A tyrosine stands out from the first helix of the cyanobacterial regulatory protein RecX, with an aspartate, an alanine and several arginines close by. This patch is the target site for a 65-residue minibinder. All structures and binding outcomes here are computer predictions, and none has been measured.

The target sequence: MTCSDYFYRLLARRDYSAYELSQKAKEKGFEPNEIAEALEELQSQDYQSDTRFVESMITSYQGKYGKAVIKRKCREKGISADVFEQIWESQTEGEETGELDALKAKVMRKYKIDNFQIRDPKIKAKIWSYLQYRGFNPSEILSQWQQEEDEAVE

The starting binder: DPDDPNDPYSPKSPENIRRRARILLEYMRRFYPDRPIDTERFRRFVRQYGARALQDDDLIRDFLQ

A model of the two together, with the target as the first chain:
Amino acid sequence: MTCSDYFYRLLARRDYSAYELSQKAKEKGFEPNEIAEALEELQSQDYQSDTRFVESMITSYQGKYGKAVIKRKCREKGISADVFEQIWESQTEGEETGELDALKAKVMRKYKIDNFQIRDPKIKAKIWSYLQYRGFNPSEILSQWQQEEDEAVE
Amino acid sequence: DPDDPNDPYSPKSPENIRRRARILLEYMRRFYPDRPIDTERFRRFVRQYGARALQDDDLIRDFLQ
Repeated sequence: MTCSDYFYRLLARRDYSAYELSQKAKEKGFEPNEIAEALEELQSQDYQSDTRFVESMITSYQGKYGKAVIKRKCREKGISADVFEQIWESQTEGEETGELDALKAKVMRKYKIDNFQIRDPKIKAKIWSYLQYRGFNPSEILSQWQQEEDEAVE
Repeated sequence: DPDDPNDPYSPKSPENIRRRARILLEYMRRFYPDRPIDTERFRRFVRQYGARALQDDDLIRDFLQ
């Protein structure tokens, strides 16, 4: 089995970054020159794409984690900050940040609130921290959820 | 949305399925050179099973038999 054959098997199942493929090939004992040639072959046919890998990561984790955490996960797979930022801007352009219904429901359940007019500052601080550690902007997200509530009443 | 086939970034989108199907067909022809693979039969297999055609080893084995 050549390194190229191994990469076809992996890429048929999902997208991978070039860095992750290289690490897997090294673990299999392939030589660096063979790895480089295999990557070039798969990239020339557009079968491997760091862009598609990042797009897949954003799609899979959007709604569960905010930009900062997704960016870190991509960096762990060898994606530079500049590449991530370009793709993030392109993929999220024109999308509302409010497609977070599952996150919203989870927060309401976890902190036992029926709406986001939160009077208890301790609960508000806990929600703020929860969102922040998941990589969201708490001010932006909470303002959006409050606006959605106001529009639904009208 | 990773489960919406109309989302162009979804792994279930038609473009993503078609590209990975081409990769799978290339893999099959390299690893099973003695088994001529009819392209239209393979395309029907992918249309029938969608993402499972690309991931389920039992389905792939049955296709190649």

The binder lays its first helix against the target's Y8, R9 and A12, while a loop near its N-terminus reaches the target's E55, T59 and Q91. Each mutant is made from the baseline, meaning the best design so far, and is compared with it.

We begin with R20L, in the binder's first helix, where the arginine rests against the target's A12 and R14. The R20L variant is predicted to bind the target far worse. The model cannot place it with confidence, so there are no new contacts to read. Leucine keeps some of arginine's greasy stem but has neither its reach nor its polar tip, and one or both probably matter here.

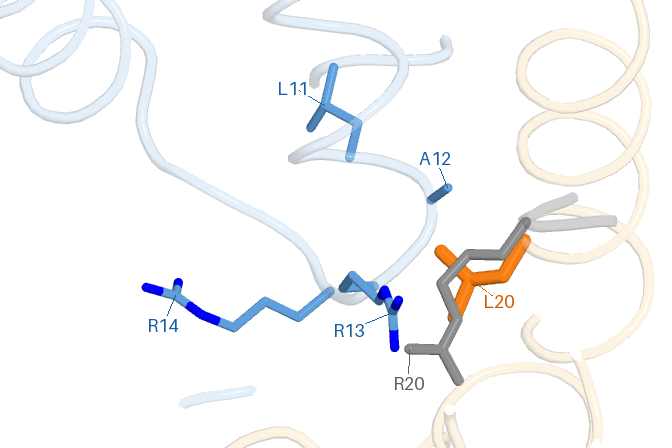
R20L near the target's L11, A12, R13 and R14, with the old side chain in gray, the new one in orange and target residues in blue. Each close-up shows one of several predicted models, with close polar atoms joined by dashes; the text goes by what most predictions agree on, which may be fewer bonds.

Y9E changes the binder's N-terminal loop, where the tyrosine lies against the target's E55 and Q91. This variant's modelled grip on the target is much looser than before, and no reliable complex emerges. The mutation puts a negative charge beside the target's E55, so repulsion is a likely cause.

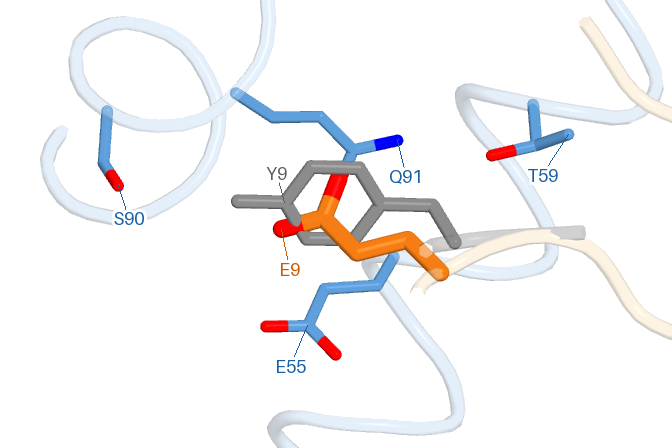
Y9E with the target's E55, T59, S90 and Q91.

The next mutant pairs R30H with F31Y, further along the binder's first helix. R30 forms salt bridges with the target's D5 and E41 and leans on Y8, while F31 touches D5. The sequence containing both mutations is predicted to bind with about the same tightness, and the baseline stays. H30 touches D5 and hydrogen bonds to it, and Y31 meets the target's M1. These contacts may make up for the lost salt bridges, though a double mutant cannot show what each change is worth.

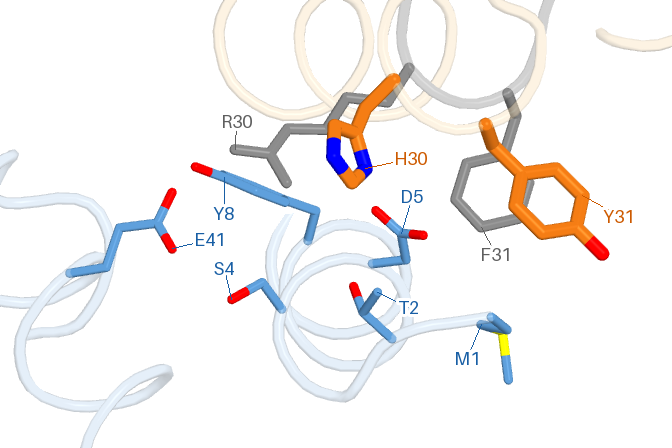
R30H and F31Y with the target's M1, T2, S4, D5, Y8 and E41.

R20D returns to the binder arginine beside the target's A12 and R14, this time reversing its charge. The predicted consequence is greatly weakened binding, with no trustworthy placement of the binder. A12 and R13 close a target helix, and the exposed backbone carbonyls at such an end generally suit a positive group. A short, acidic side chain is probably a poor match for them and for the target's nearby D15.

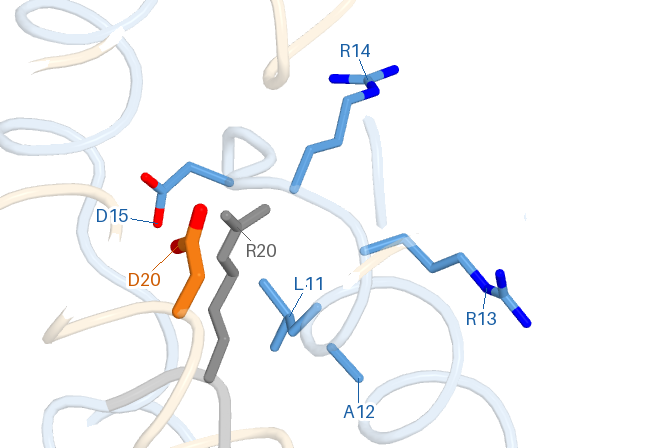
R20D with the target's L11, A12, R13, R14 and D15.

Y27F removes a hydroxyl from the binder's first helix, at a ring that sits against the target's Y8 and R9. By the model's reckoning, the Y27F variant is a stronger binder than the baseline, and it takes over that role. F27 keeps those contacts and also touches D5. A hydroxyl at an interface costs energy to strip of water unless it finds a partner, so the plain ring may settle in more easily.

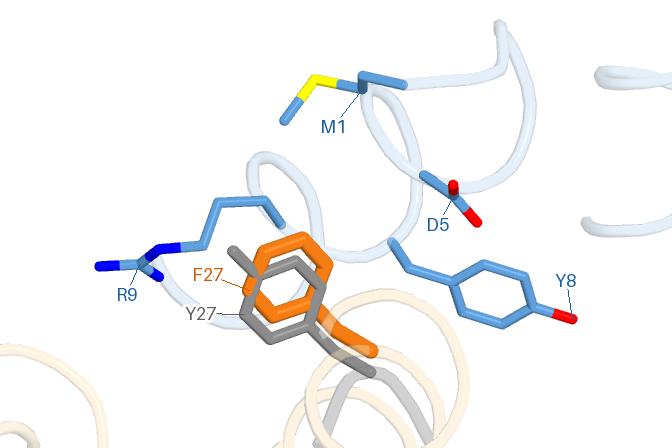
Y27F with the target's M1, D5, Y8 and R9.

One helical turn back, I23A shrinks a binder side chain that contacts the target's Y8, L11, A12 and Y47. The I23A variant is predicted to bind the target better, and it joins Y27F in the baseline. A23 touches only A12 and Y47, so the contacts alone do not explain the gain. Alanine favors a helix more than the branched isoleucine does, and its small size may let the two proteins sit together more comfortably.

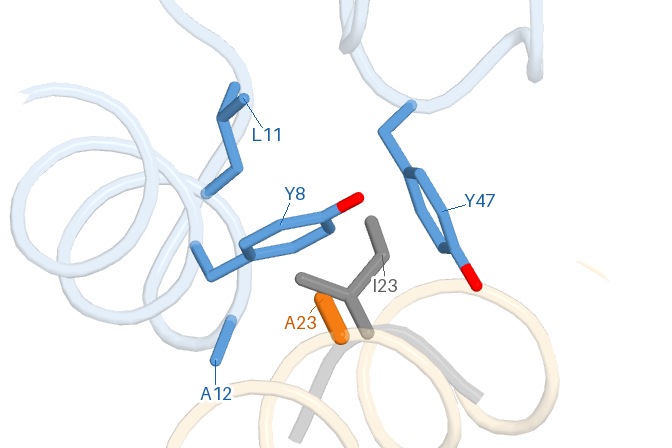
I23A with the target's Y8, L11, A12 and Y47.

Y9S revisits the binder's loop tyrosine, which in this baseline touches the target's E55, T59 and Q91. The variant's computed grip is about as tight as before, and the baseline keeps Y9. Serine still meets E55 and T59 but no longer reaches Q91. The ring therefore seems dispensable, which suggests that the trouble with Y9E was its charge.

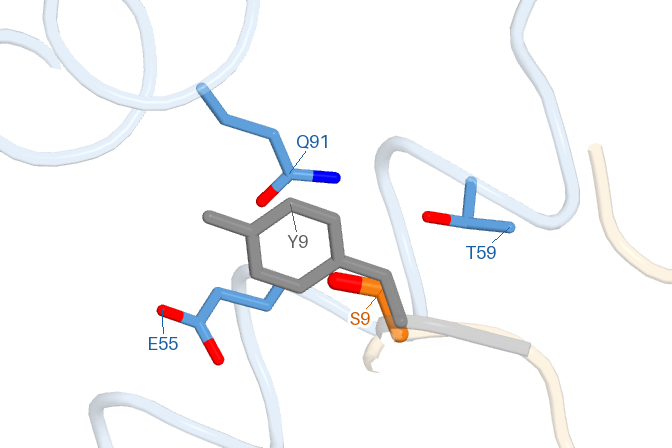
Y9S with the target's E55, T59 and Q91.

D7T and E26Y come together. The binder's D7, in the loop, only grazes the target's T59, while E26, in the first helix, rests on the target's Y8. The sequence containing this pair is predicted to bind much more loosely, and its position on the target is uncertain. A bulky tyrosine might crowd Y8, or losing the aspartate might unsettle the loop. This mutant cannot separate the two.

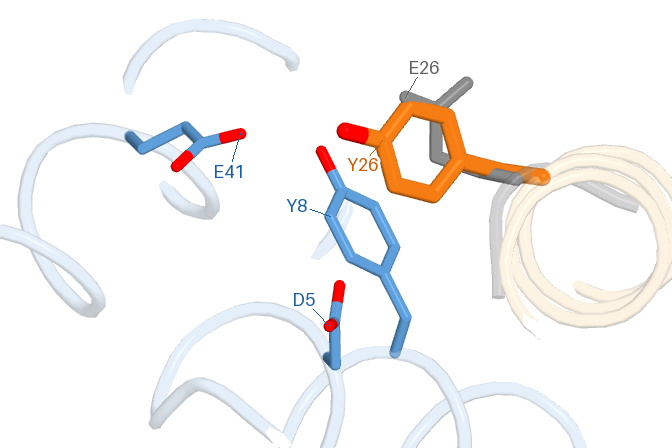
E26Y with the target's D5, Y8 and E41.

R20L is now tried on the baseline carrying Y27F and I23A. Here the binder's arginine touches the target's A12 and donates hydrogen bonds to the backbone of A12 and R13. The computed consequence is again a large loss of binding, without a dependable complex. Those hydrogen bonds suggest a sharper explanation: arginine caps the end of the target helix, which leucine's hydrocarbon side chain cannot do.

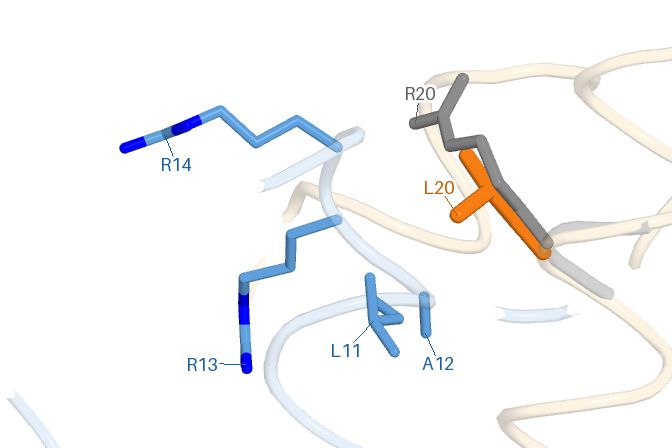
R20L, laid onto the earlier design's pose, with the target's L11, A12, R13 and R14.

F27L swaps the binder's ring against the target's D5, Y8 and R9 for a smaller, branched side chain. By the model's reckoning, the F27L variant is a far weaker binder than the baseline, and it finds no convincing fit. Both tyrosine and phenylalanine support a complex at this position, so being hydrophobic appears not to be enough. A broad, flat face probably fits better between Y8 and the stem of R9.

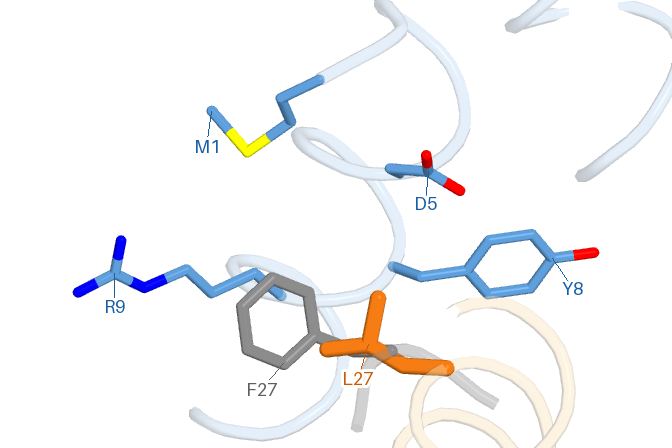
F27L with the target's M1, D5, Y8 and R9.

E26D and R30K both preserve charge in the binder's first helix. E26 and R30 each lie against the target's Y8, and R30 also makes its salt bridges to D5 and E41. The double variant is predicted to bind far worse, with no well-defined complex. Aspartate is shorter than glutamate and less suited to a helix, while lysine lacks arginine's flat, forked tip. Histidine was tolerated at position 30 alongside F31Y, and both mutants that alter E26 fare badly. That casts suspicion on position 26, although it is never changed alone.

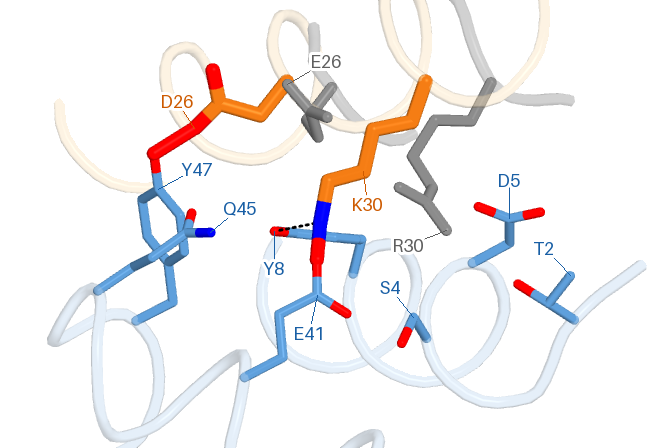
E26D and R30K with the target's T2, S4, D5, Y8, E41, Q45 and Y47.

L54M and Q55E alter neighbors in the binder's third helix. L54 makes only glancing contact with the target's A12 and R13, and Q55 hydrogen bonds to the backbone of R13. The variant's predicted grip is tighter than before, and both mutations enter the baseline. M54 settles against A12, and its backbone hydrogen bonds to the target's R9. The binder's E55 now bonds to R13 through its own backbone, while the binder's L24 loses its hold on A12. Flexible methionine may reach the surface more easily, and an acid may suit the nearby arginines, but the credit belongs to the pair.

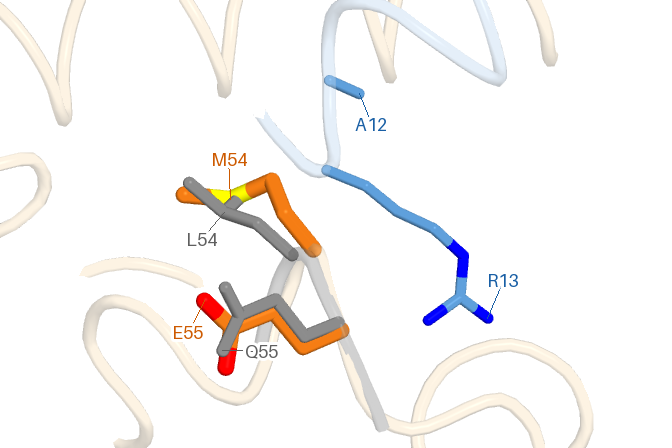
L54M and Q55E with the target's A12 and R13.

The next mutant combines F31V and E55M in the binder. In this baseline F31 touches the target's M1, and E55 has its backbone hydrogen bond to R13. The sequence containing both is expected to bind with essentially unchanged tightness, so neither is carried forward. V31 touches the target's D5, and M55 lies against R13 without the hydrogen bond. Unless the two effects cancel, neither the ring at 31 nor the charge at 55 seems essential.

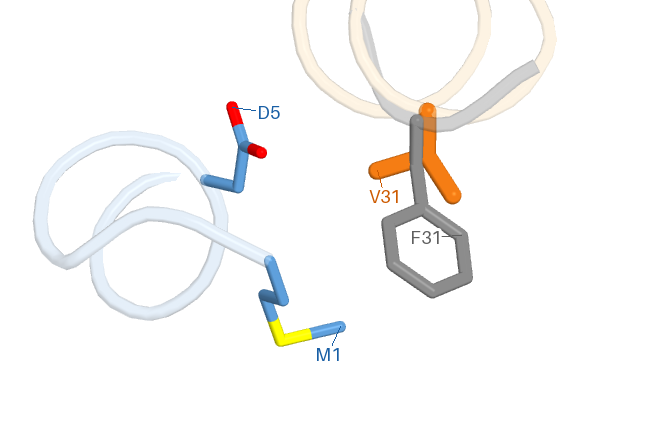
F31V with the target's M1 and D5.

A23K puts a long, charged side chain where the binder's alanine meets the target's A12 and Y47. The predicted consequence is severely weakened binding, and the model cannot settle on a placement. Lysine probably has to force both bulk and charge into a snug, largely hydrophobic spot. This fits the earlier preference for alanine over isoleucine.

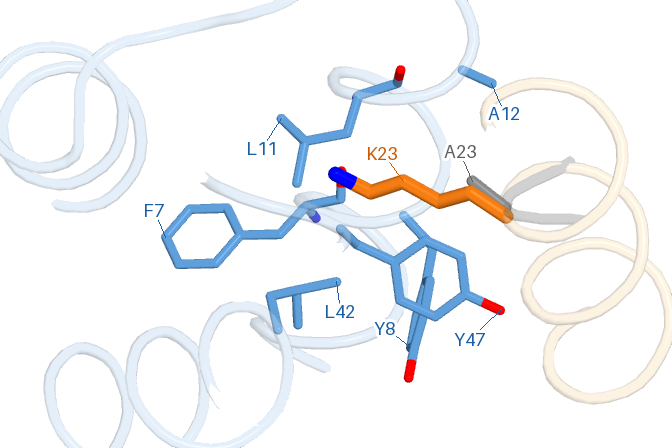
A23K, laid onto the earlier design's pose, with the target's F7, Y8, L11, A12, L42 and Y47.

L24I is paired with E55N. The binder's L24, in the first helix, just brushes the target's R9 and A12, and its E55 bonds through the backbone to R13. By the model's reckoning, this variant is a much weaker binder than the baseline, with no credible docked structure. Such light contacts do not explain so large a loss. Branching near the backbone at 24 could disturb the binder's own core, or asparagine could destabilize its third helix, but neither mutation is isolated.

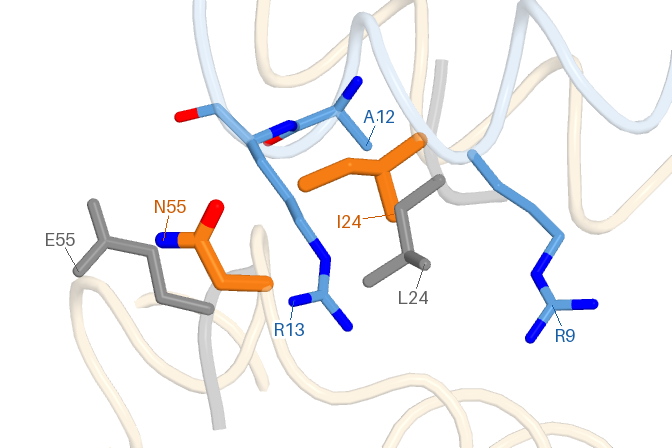
L24I and E55N with the target's R9, A12 and R13.

R20F comes with I60V. The binder's R20 still touches the target's A12 and hydrogen bonds to the backbone of A12 and R13, while I60, in the fourth helix, is at the edge of contact with R9. The variant is predicted to bind the target far worse and cannot be docked reliably. Phenylalanine cannot make arginine's hydrogen bonds, and the other replacements at 20 make it the likelier cause, though I60V may contribute.

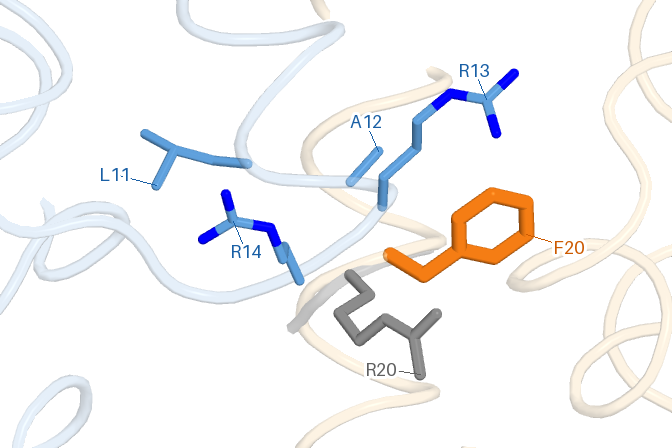
R20F, laid onto the earlier design's pose, with the target's L11, A12, R13 and R14.

The best design overall carries I23A, Y27F, L54M and Q55E. It is predicted to bind far better than the starting binder, and its interface is modelled with confidence.

The final binder: DPDDPNDPYSPKSPENIRRRARALLEFMRRFYPDRPIDTERFRRFVRQYGARAMEDDDLIRDFLQ

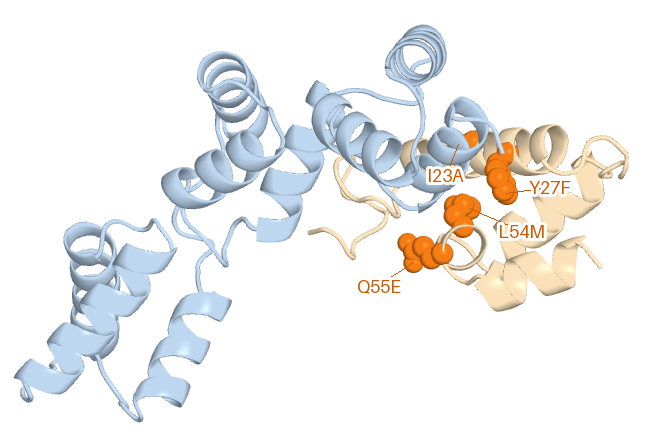
The whole final complex, with the target in pale blue, the binder in pale orange and the side chains that differ from the start as orange spheres.

The predictions favor a binder that fits closely along the target's first helix. Three binder positions stand out: arginine at 20 to hydrogen bond with the backbone of the target's A12 and R13, a small alanine at 23 against A12 and Y47, and an aromatic ring at 27, preferably phenylalanine, across D5, Y8 and R9. Methionine at 54 and glutamate at 55 help as a pair beside the target's R9, A12 and R13. Salt bridges surround this center, from the binder's R30 to the target's D5 and E41, from R19 to D15, and from D57 to R9 and R13, though the last two residues were never varied.

Binder positions 9, 30, 31 and 55 accept some substitutions, the last three tested only in pairs. The predictions argue against replacing R20, putting a long charged side chain at 23, trading the ring at 27 for leucine, or placing an acid at 9 beside the target's E55. On the weaker evidence of double mutants, they also favor leaving the binder's E26 and L24 as they are.